# Nanobody mutations at the surface of an AIG2-like protein

The target is a bacterial gamma-glutamylcyclotransferase AIG2-like domain-containing protein.

Target sequence: MKQYYLAYGSNLNLRQMEWRCPTAKAVGTAVIKDYELLFKGSKTGAYLTIEPKVGAEVPVAVWSVEPADEQRLDVYEGYPAFYYKAELDLPVRYFSGKTVARTAFVYIMHEERPLGLPSGSYVRTCLEGYRNFGFDESILLTALDNSRRVANESG

Starting nanobody and first template, numbered sequentially: QVQLVQSGGGLVQAGGSLRLSCAASVRLSSINLIGWYRQAPGKQRELVADIDSGGSANYADSGKGRFTISRDNAKNTVYLQMNRLKPEDTAVYYCHAHYFTDGPQHAWGQGTQVTVSS

The predicted pose of the binder on its target:
């Protein structure tokens, strides 16, 4: 049975998704309303997540995935220890031109992690993904600037 | 940091076989996904095959049906058996591991040249 997966980070990168989930198909885009995009830290760097914020929006690619693709995504995301899954109902704008409400799952990093600075290569991978789908790159750059400001805290 | 040490590779005639090995510095059960990428001159690095900690293998179309990935947990080693090799399989092959400590990490092996002559 097909499932819908919402990608907001490096899995917007079409080349990366071809390798990670060879049977997945990008079917359209959507917007996650009242969430903001954040880079959050670990000992190995910072990676994208989303968290509730009234008035903010996060653009996503919508992937149709098979059960085997979801299993591979779980491996890549370190589910459930690093990212957990949530389901969202949202309108999906299909590339065919139709907009249809769908239930889709999304990976979210456990919220206790602080903002952190991502690597240049991770940012580049995510920016390529934004360009693949024609998303507003300022959303990604704002998340990066937010992490930079926190890293440069003045005392 | 996981260390990956590769062995195998070399020169082989078209139609021949090679087996690549990749030994990890930790138990394979601690690595979420491990396998091989390859890179030919002037081309982007591409996936060849990988295998997860549960033994589920995935193959790129270029080697499907000719290549087999396997693991030996006792030796902390994964193998890529490459059969019916073609000149287009000529590339540097890199072992790659995806694993988690306090977050996602990647490790790459040193690279092994495979050259297939016609």
């Amino acid at each position: 049975m097909k499932q819908y997966y919402l990608a907001y980070g490096s899995n917007l990168n079409l080349r990366q998704m071809e390798w990670r989930c060879p049977t997945a198909k990008a079917v359209g885009t959507a917007v996650i309303k009242d969430y903001e995009l954040l880079f959050k830290g670990s000992k190995t760097g910072a990676y994208l997540t989303i968290e509730p914020k009234v008035g903010a929006e996060v653009p996503v690619a919508v992937w149709s995935v098979e059960p085997a693709d979801e299993q591979r995504l779980d491996v890549y995301e370190g589910y459930p220890a690093f990212y957990y899954k949530a389901e969202l109902d949202l309108p999906v704008r299909y590339f065919s031109g139709k907009t249809v409400a769908r239930t889709a799952f999304v990976y979210i990093m456990h919220e206790e992690r602080p903002l952190g600075l991502p690597s240049g290569s991770y940012v580049r991978t995510c920016l390529e993904g934004y360009r693949n789908f024609g998303f507003d790159e300022s959303i990604l750059l704002t998340a990066l600037d937010n992490s930079r400001r926190v890293a440069n805290e003045s005392g | 940091q996981v260390q990956l040490v590769q062995s195998g590779g070399g020169l082989v005639q078209a139609g021949g076989s090679l087996r690549l090995s990749c030994a990890a510095s930790v138990r394979l059960s601690s690595i979420n996904l491990i396998g091989w990428y390859r890179q030919a001159p002037g081309k982007q690095r591409e996936l060849v095959a990988d295998i997860d900690s549960g033994g589920s293998a995935n193959y790129a179309d270029s080697g499907k049906g000719r290549f087999t990935i396997s693991r030996d947990n006792a030796k902390n080693t994964v193998y890529l058996q490459m059969n019916r090799l073609k000149p287009e399989d000529t590339a540097v092959y890199y072992c790659h591991a995806h694993y988690f400590t306090d977050g996602p990490q990647h490790a790459w092996g040193q690279g092994t040249q495979v050259t297939v002559s016609s």

All structures and mutation effects here come from computational prediction, not measurement.

## The CDR3 loop and its neighbours

Should D102E/G103A go into the affinity-maturation round?

Prediction: No; it seems to undermine binding severely. In the template's CDR3, D102 hydrogen-bonds to the backbone of target K43 and forms a salt bridge with target R113, while G103 grazes target S42, T44 and F82. The mutant cannot be placed reliably. A longer acid or a less flexible backbone may distort the loop.

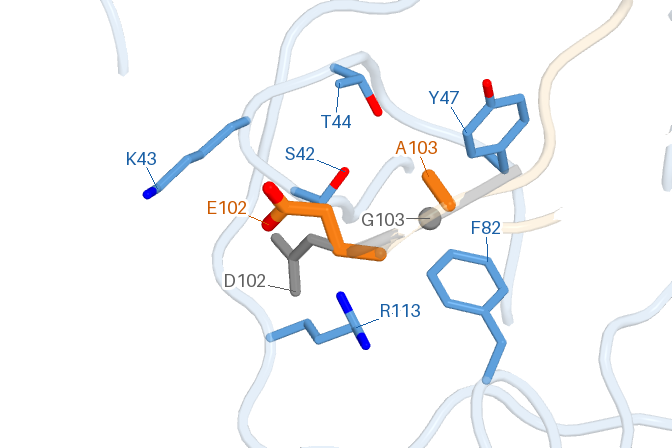
D102E/G103A, with old side chains gray, new ones orange, and target S42, K43, T44, Y47, F82 and R113 blue. Throughout, dashed lines are the polar contacts of just the one model drawn; the text goes by what most predictions agree on, which may be fewer bonds.

Is the L33V/D102E mutant a stronger binder than the template?

Prediction: No, much weaker, with no dependable bound structure. CDR1 residue L33 rests against target V75 and Y76, which a shorter valine may struggle to reach. Both mutants so far share D102E, making it a suspect, but neither isolates it.

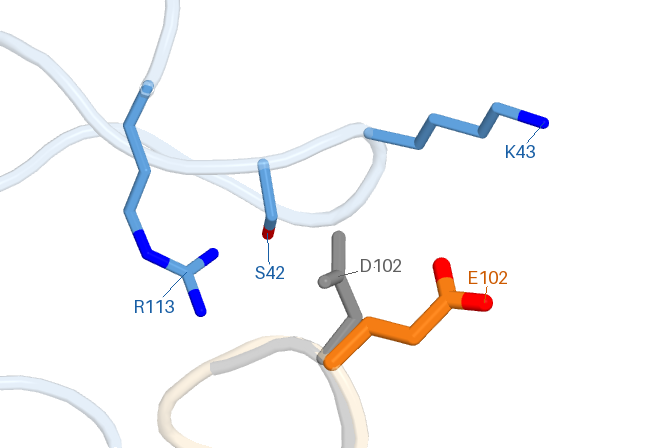
D102E beside target S42, K43 and R113.

How would you characterise the impact of A57T/T101D on the bound state?

Prediction: The bound state is stabilised, and this mutant becomes the template. CDR3 residue T101 only brushes target T44, whereas D101 forms a salt bridge with target K43. That charge pair probably outweighs the lost backbone hydrogen bond from binder D102 to target R113. CDR2 position 57 makes no lasting contact either way, though an indirect contribution remains possible.

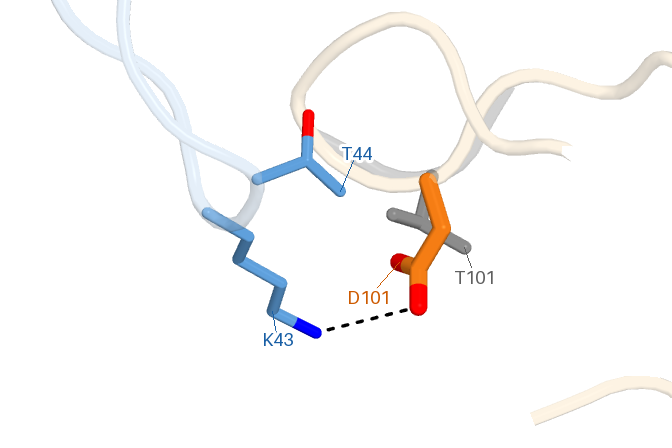
T101D beside target K43 and T44.

Does D52S/D101Y favour binding or disfavour it?

Prediction: It strongly disfavours it. Binder Y101 loses the salt bridge to target K43, and CDR2 position 52 loses its faint contact with target Q71 and V75. A new hydrogen bond from binder Q105 to target T44 does not compensate. This fits a useful charge at 101, although D52S may also matter.

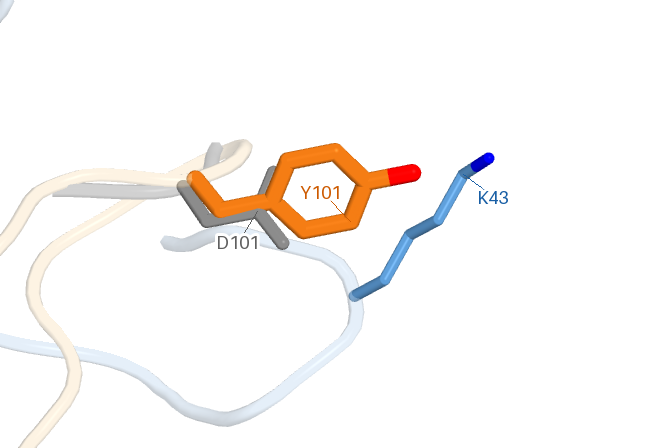
D101Y beside target K43.

## The helical face and adjoining loops

Is my colleague right that D50L/D102E binds more poorly than the template?

Prediction: Yes, far more poorly, and its position on the target is uncertain. Leucine cannot replace the salt bridge from CDR2 residue D50 to target R72. The longer E102 may also upset CDR3's fit against target K43 and R113.

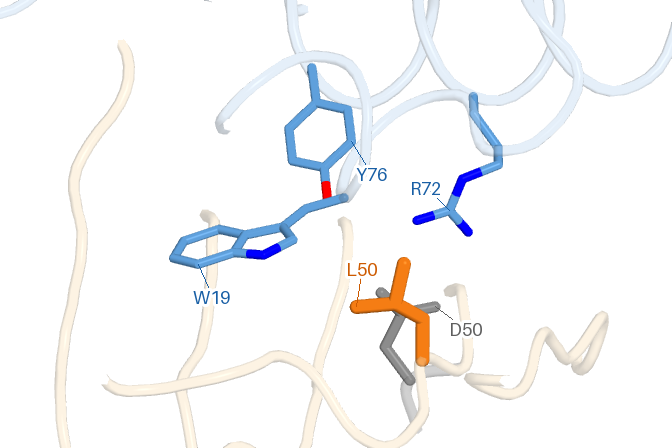
D50L overlaid on the template's pose, with target W19, R72 and Y76.

Should H98L/P104I go into the affinity-maturation round?

Prediction: No; it seems to weaken binding greatly. In the template's CDR3, H98 contacts target Y76 and hydrogen-bonds to its backbone. Binder P104 nestles against target Y47 and F82, with a backbone hydrogen bond to target T44. No trustworthy complex emerges, perhaps because the mutations remove both a flat ring and proline's backbone restraint.

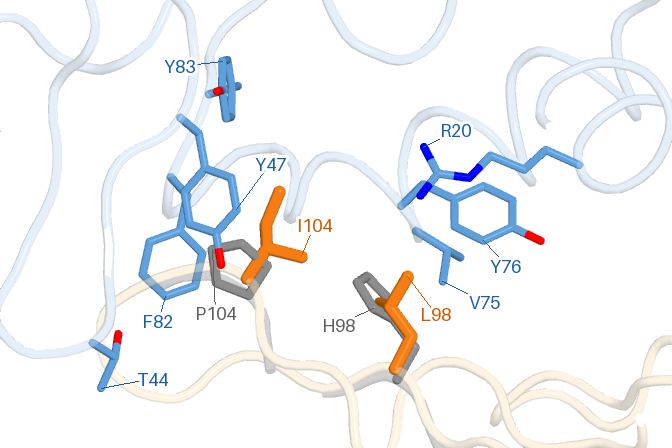
H98L/P104I among target R20, T44, Y47, V75, Y76, F82 and Y83.

Is F100W/Q105E a stronger binder than the template?

Prediction: No, weaker. In CDR3, W100 keeps phenylalanine's contacts with target E77, G78 and F82 and adds a hydrogen bond to the backbone of target V75. However, it loses contact with target Y76, and binder H98 loses its hydrogen bond there, suggesting that the larger ring shifts the fit. Binder position 105 still touches target T44, and the effect of its new charge is unclear.

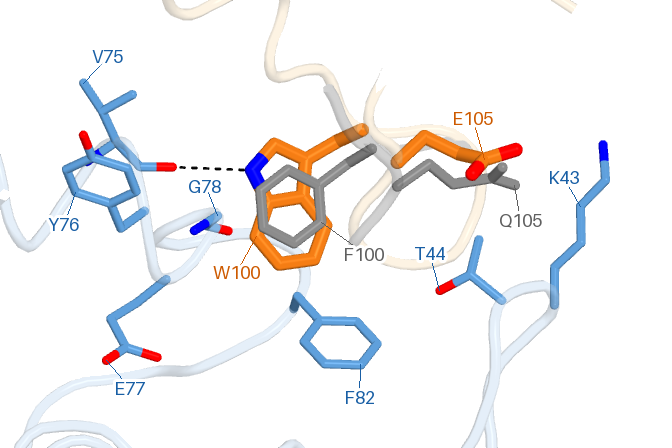
F100W/Q105E among target K43, T44, V75, Y76, E77, G78 and F82.

## CDR2 and the surroundings of target R72

How would you characterise the impact of N32V/N58Q on the bound state?

Prediction: The bound state is greatly destabilised, with no clear docking arrangement. In the template, CDR1 residue N32 skims target V75, and CDR2 residue N58 lies against target R72. These modest contacts do not explain so large a loss.

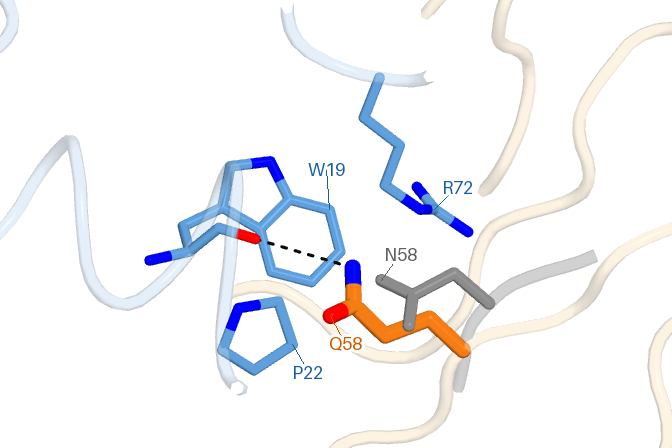
N58Q beside target W19, P22 and R72.

Does N58D/D101Q favour binding or disfavour it?

Prediction: It heavily disfavours it. An acid at binder position 58 might seem suited to target R72, but there is no reliable structure to support that pairing. Meanwhile, neutral Q101 cannot keep the salt bridge to target K43, a plausible source of the loss.

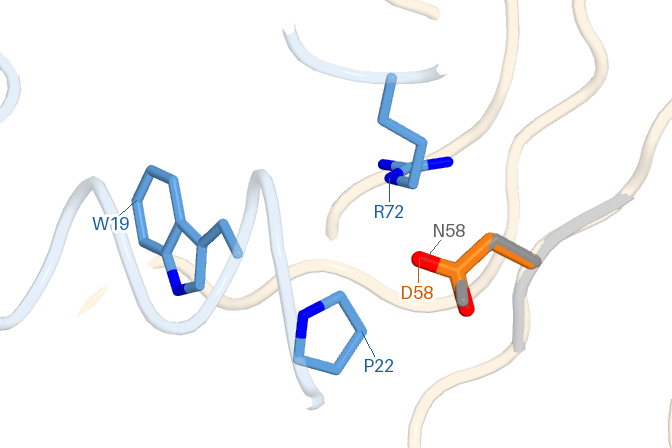
N58D overlaid on the template's pose, with target W19, P22 and R72.

Is it true, as my colleague thinks, that N58V/H98F binds more poorly than the template?

Prediction: No, it binds more strongly, and both mutations join A57T/T101D in the template. Binder V58 keeps the contact with target R72 and also reaches target P22. Binder F98 stays against target Y76, without histidine's hydrogen bond. Better nonpolar packing may explain the gain, though neither mutation can take sole credit.

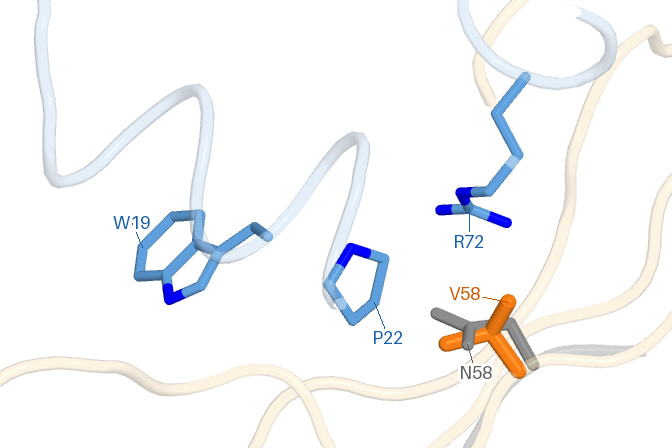
N58V beside target W19, P22 and R72.

Should D52I/S53N go into the affinity-maturation round?

Prediction: Optional; binding seems unaffected, so the template stays. CDR2 position 52 trades a hydrogen bond to target Q71 for packing against target Q71, R72 and V75, while position 53 remains without a steady partner. Binder D102 gains a backbone hydrogen bond with target K43 but leaves target S42. Binder Q44's hydrogen bond to target R15 and D101's packing against target K43 also disappear. Gains and losses may cancel.

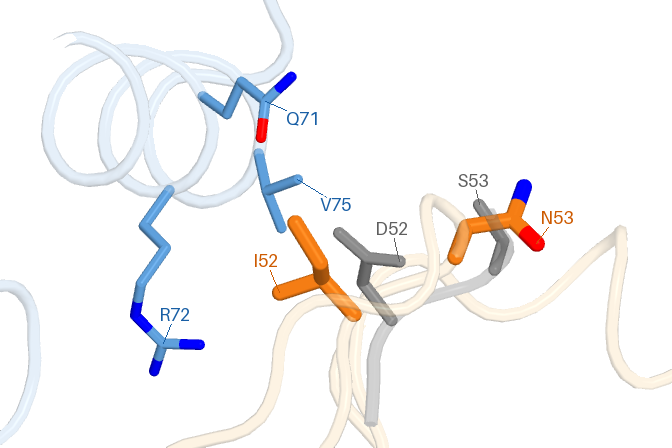
D52I/S53N beside target Q71, R72 and V75.

## Packing across the CDR loops

Is G103Q/P104L a stronger binder than the template?

Prediction: No, far weaker, and the nanobody finds no convincing placement. Glycine permits unusual backbone angles and proline restricts them, so this CDR3 pair may shape the turn that holds P104 against target Y47 and F82.

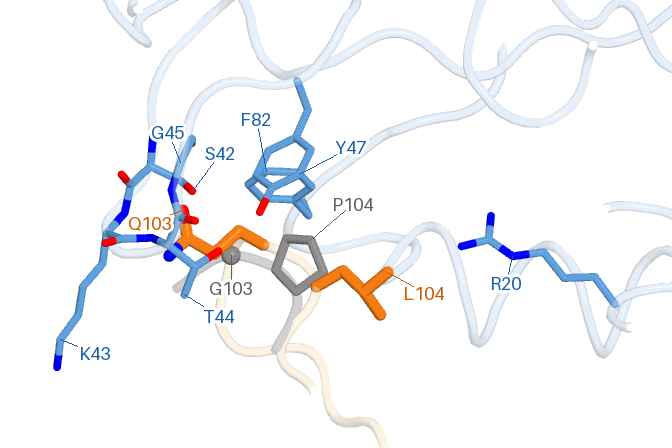
G103Q/P104L overlaid on the template's pose, with target R20, S42, K43, T44, G45, Y47 and F82.

How would you characterise the impact of D52T/V58N on the bound state?

Prediction: The bound state is sharply destabilised. Binder T52 touches target V75 instead of bonding to target Q71. Binder N58 exchanges valine's packing against target P22 and R72 for a hydrogen bond to the backbone of target W19. Since D52I/S53N tolerates losing the Q71 bond, the lost valine packing is the likelier cause.

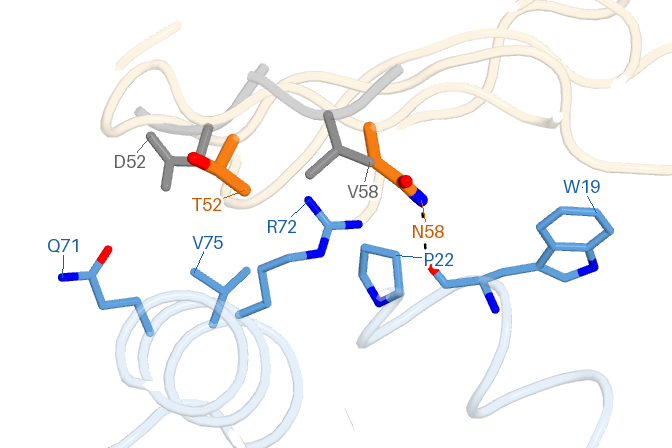
D52T/V58N among target W19, P22, Q71, R72 and V75.

Does L33F/V58Y favour binding or disfavour it?

Prediction: It disfavours it by a wide margin. Binder F33 keeps target Y76 and adds target R72 and V75, binder N32 also meets V75, and Y58 retains target P22 and R72. The contacts do not explain the loss, although the bulkier rings may strain the fit.

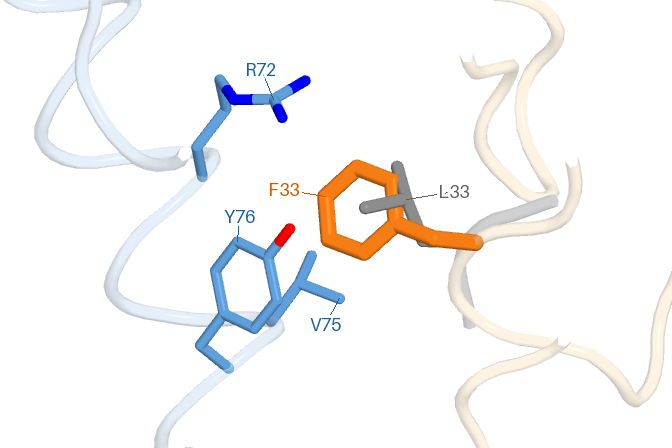
L33F beside target R72, V75 and Y76.

My colleague thinks D101Q/G103L binds more poorly than the template; do you agree?

Prediction: Yes, much more poorly, with no well-defined complex. Glutamine removes the charge that pairs with target K43, while leucine may crowd the CDR3 turn near target S42, T44 and F82.

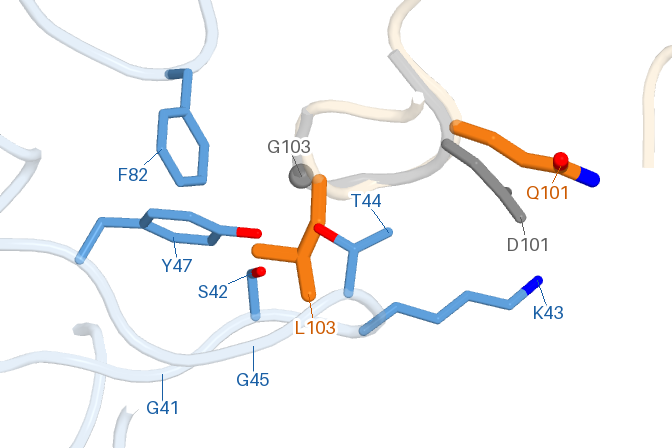
D101Q/G103L overlaid on the template's pose, with target G41, S42, K43, T44, G45, Y47 and F82.

Should D50F/F98M go into the affinity-maturation round?

Prediction: No; it seems to damage binding severely, leaving the bound geometry unresolved. D50F removes the acid paired with target R72, and F98M replaces the ring against target Y76 with a flexible chain. Either could be costly.

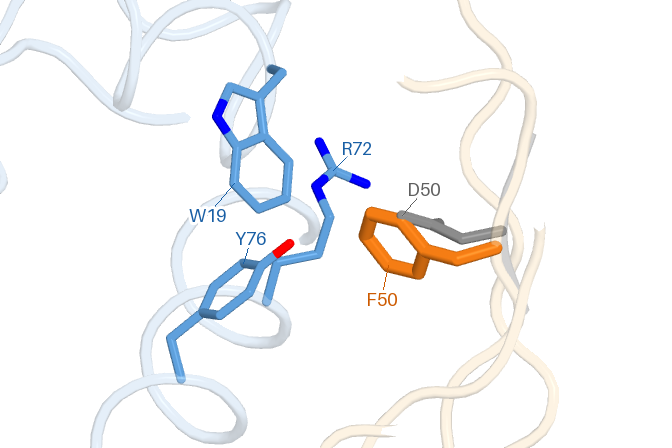
D50F beside target W19, R72 and Y76.

## The whole interface

The best design carries A57T/N58V/H98F/T101D. It is predicted to bind far better than the starting nanobody, with moderate confidence in the modelled interface.

Final sequence: QVQLVQSGGGLVQAGGSLRLSCAASVRLSSINLIGWYRQAPGKQRELVADIDSGGSTVYADSGKGRFTISRDNAKNTVYLQMNRLKPEDTAVYYCHAFYFDDGPQHAWGQGTQVTVSS

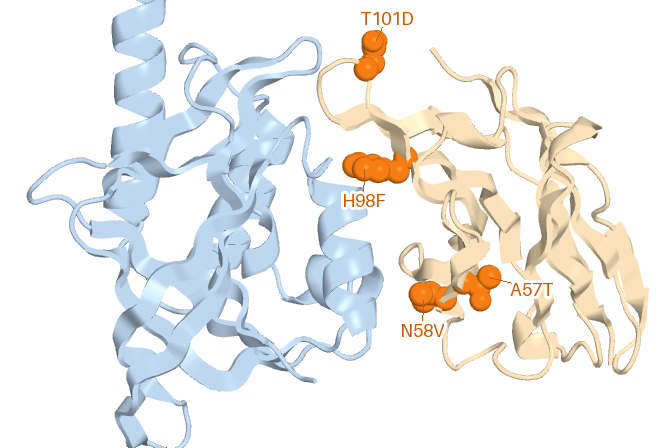
The final complex, with the target pale blue, the binder pale orange and the mutated side chains as orange spheres.

The predictions favour aspartates at binder positions 50, 101 and 102, facing target R72, K43 and R113 respectively. They also favour closely fitted nonpolar side chains: V58 against target P22 and R72, L33 and F98 against target Y76, and F100 across target Y76, E77, G78 and F82. Binder G103 and P104 appear worth keeping for loop shape. Framework Y37 and L47 contact target W19, and framework Q44 bonds to target R15, though these positions are untested.

The predictions discourage removing those three acids, lengthening D102, replacing the glycine-proline pair, or putting larger aromatic rings at 33, 58 or 100. Because every mutant carries two mutations, each single-position preference remains an inference.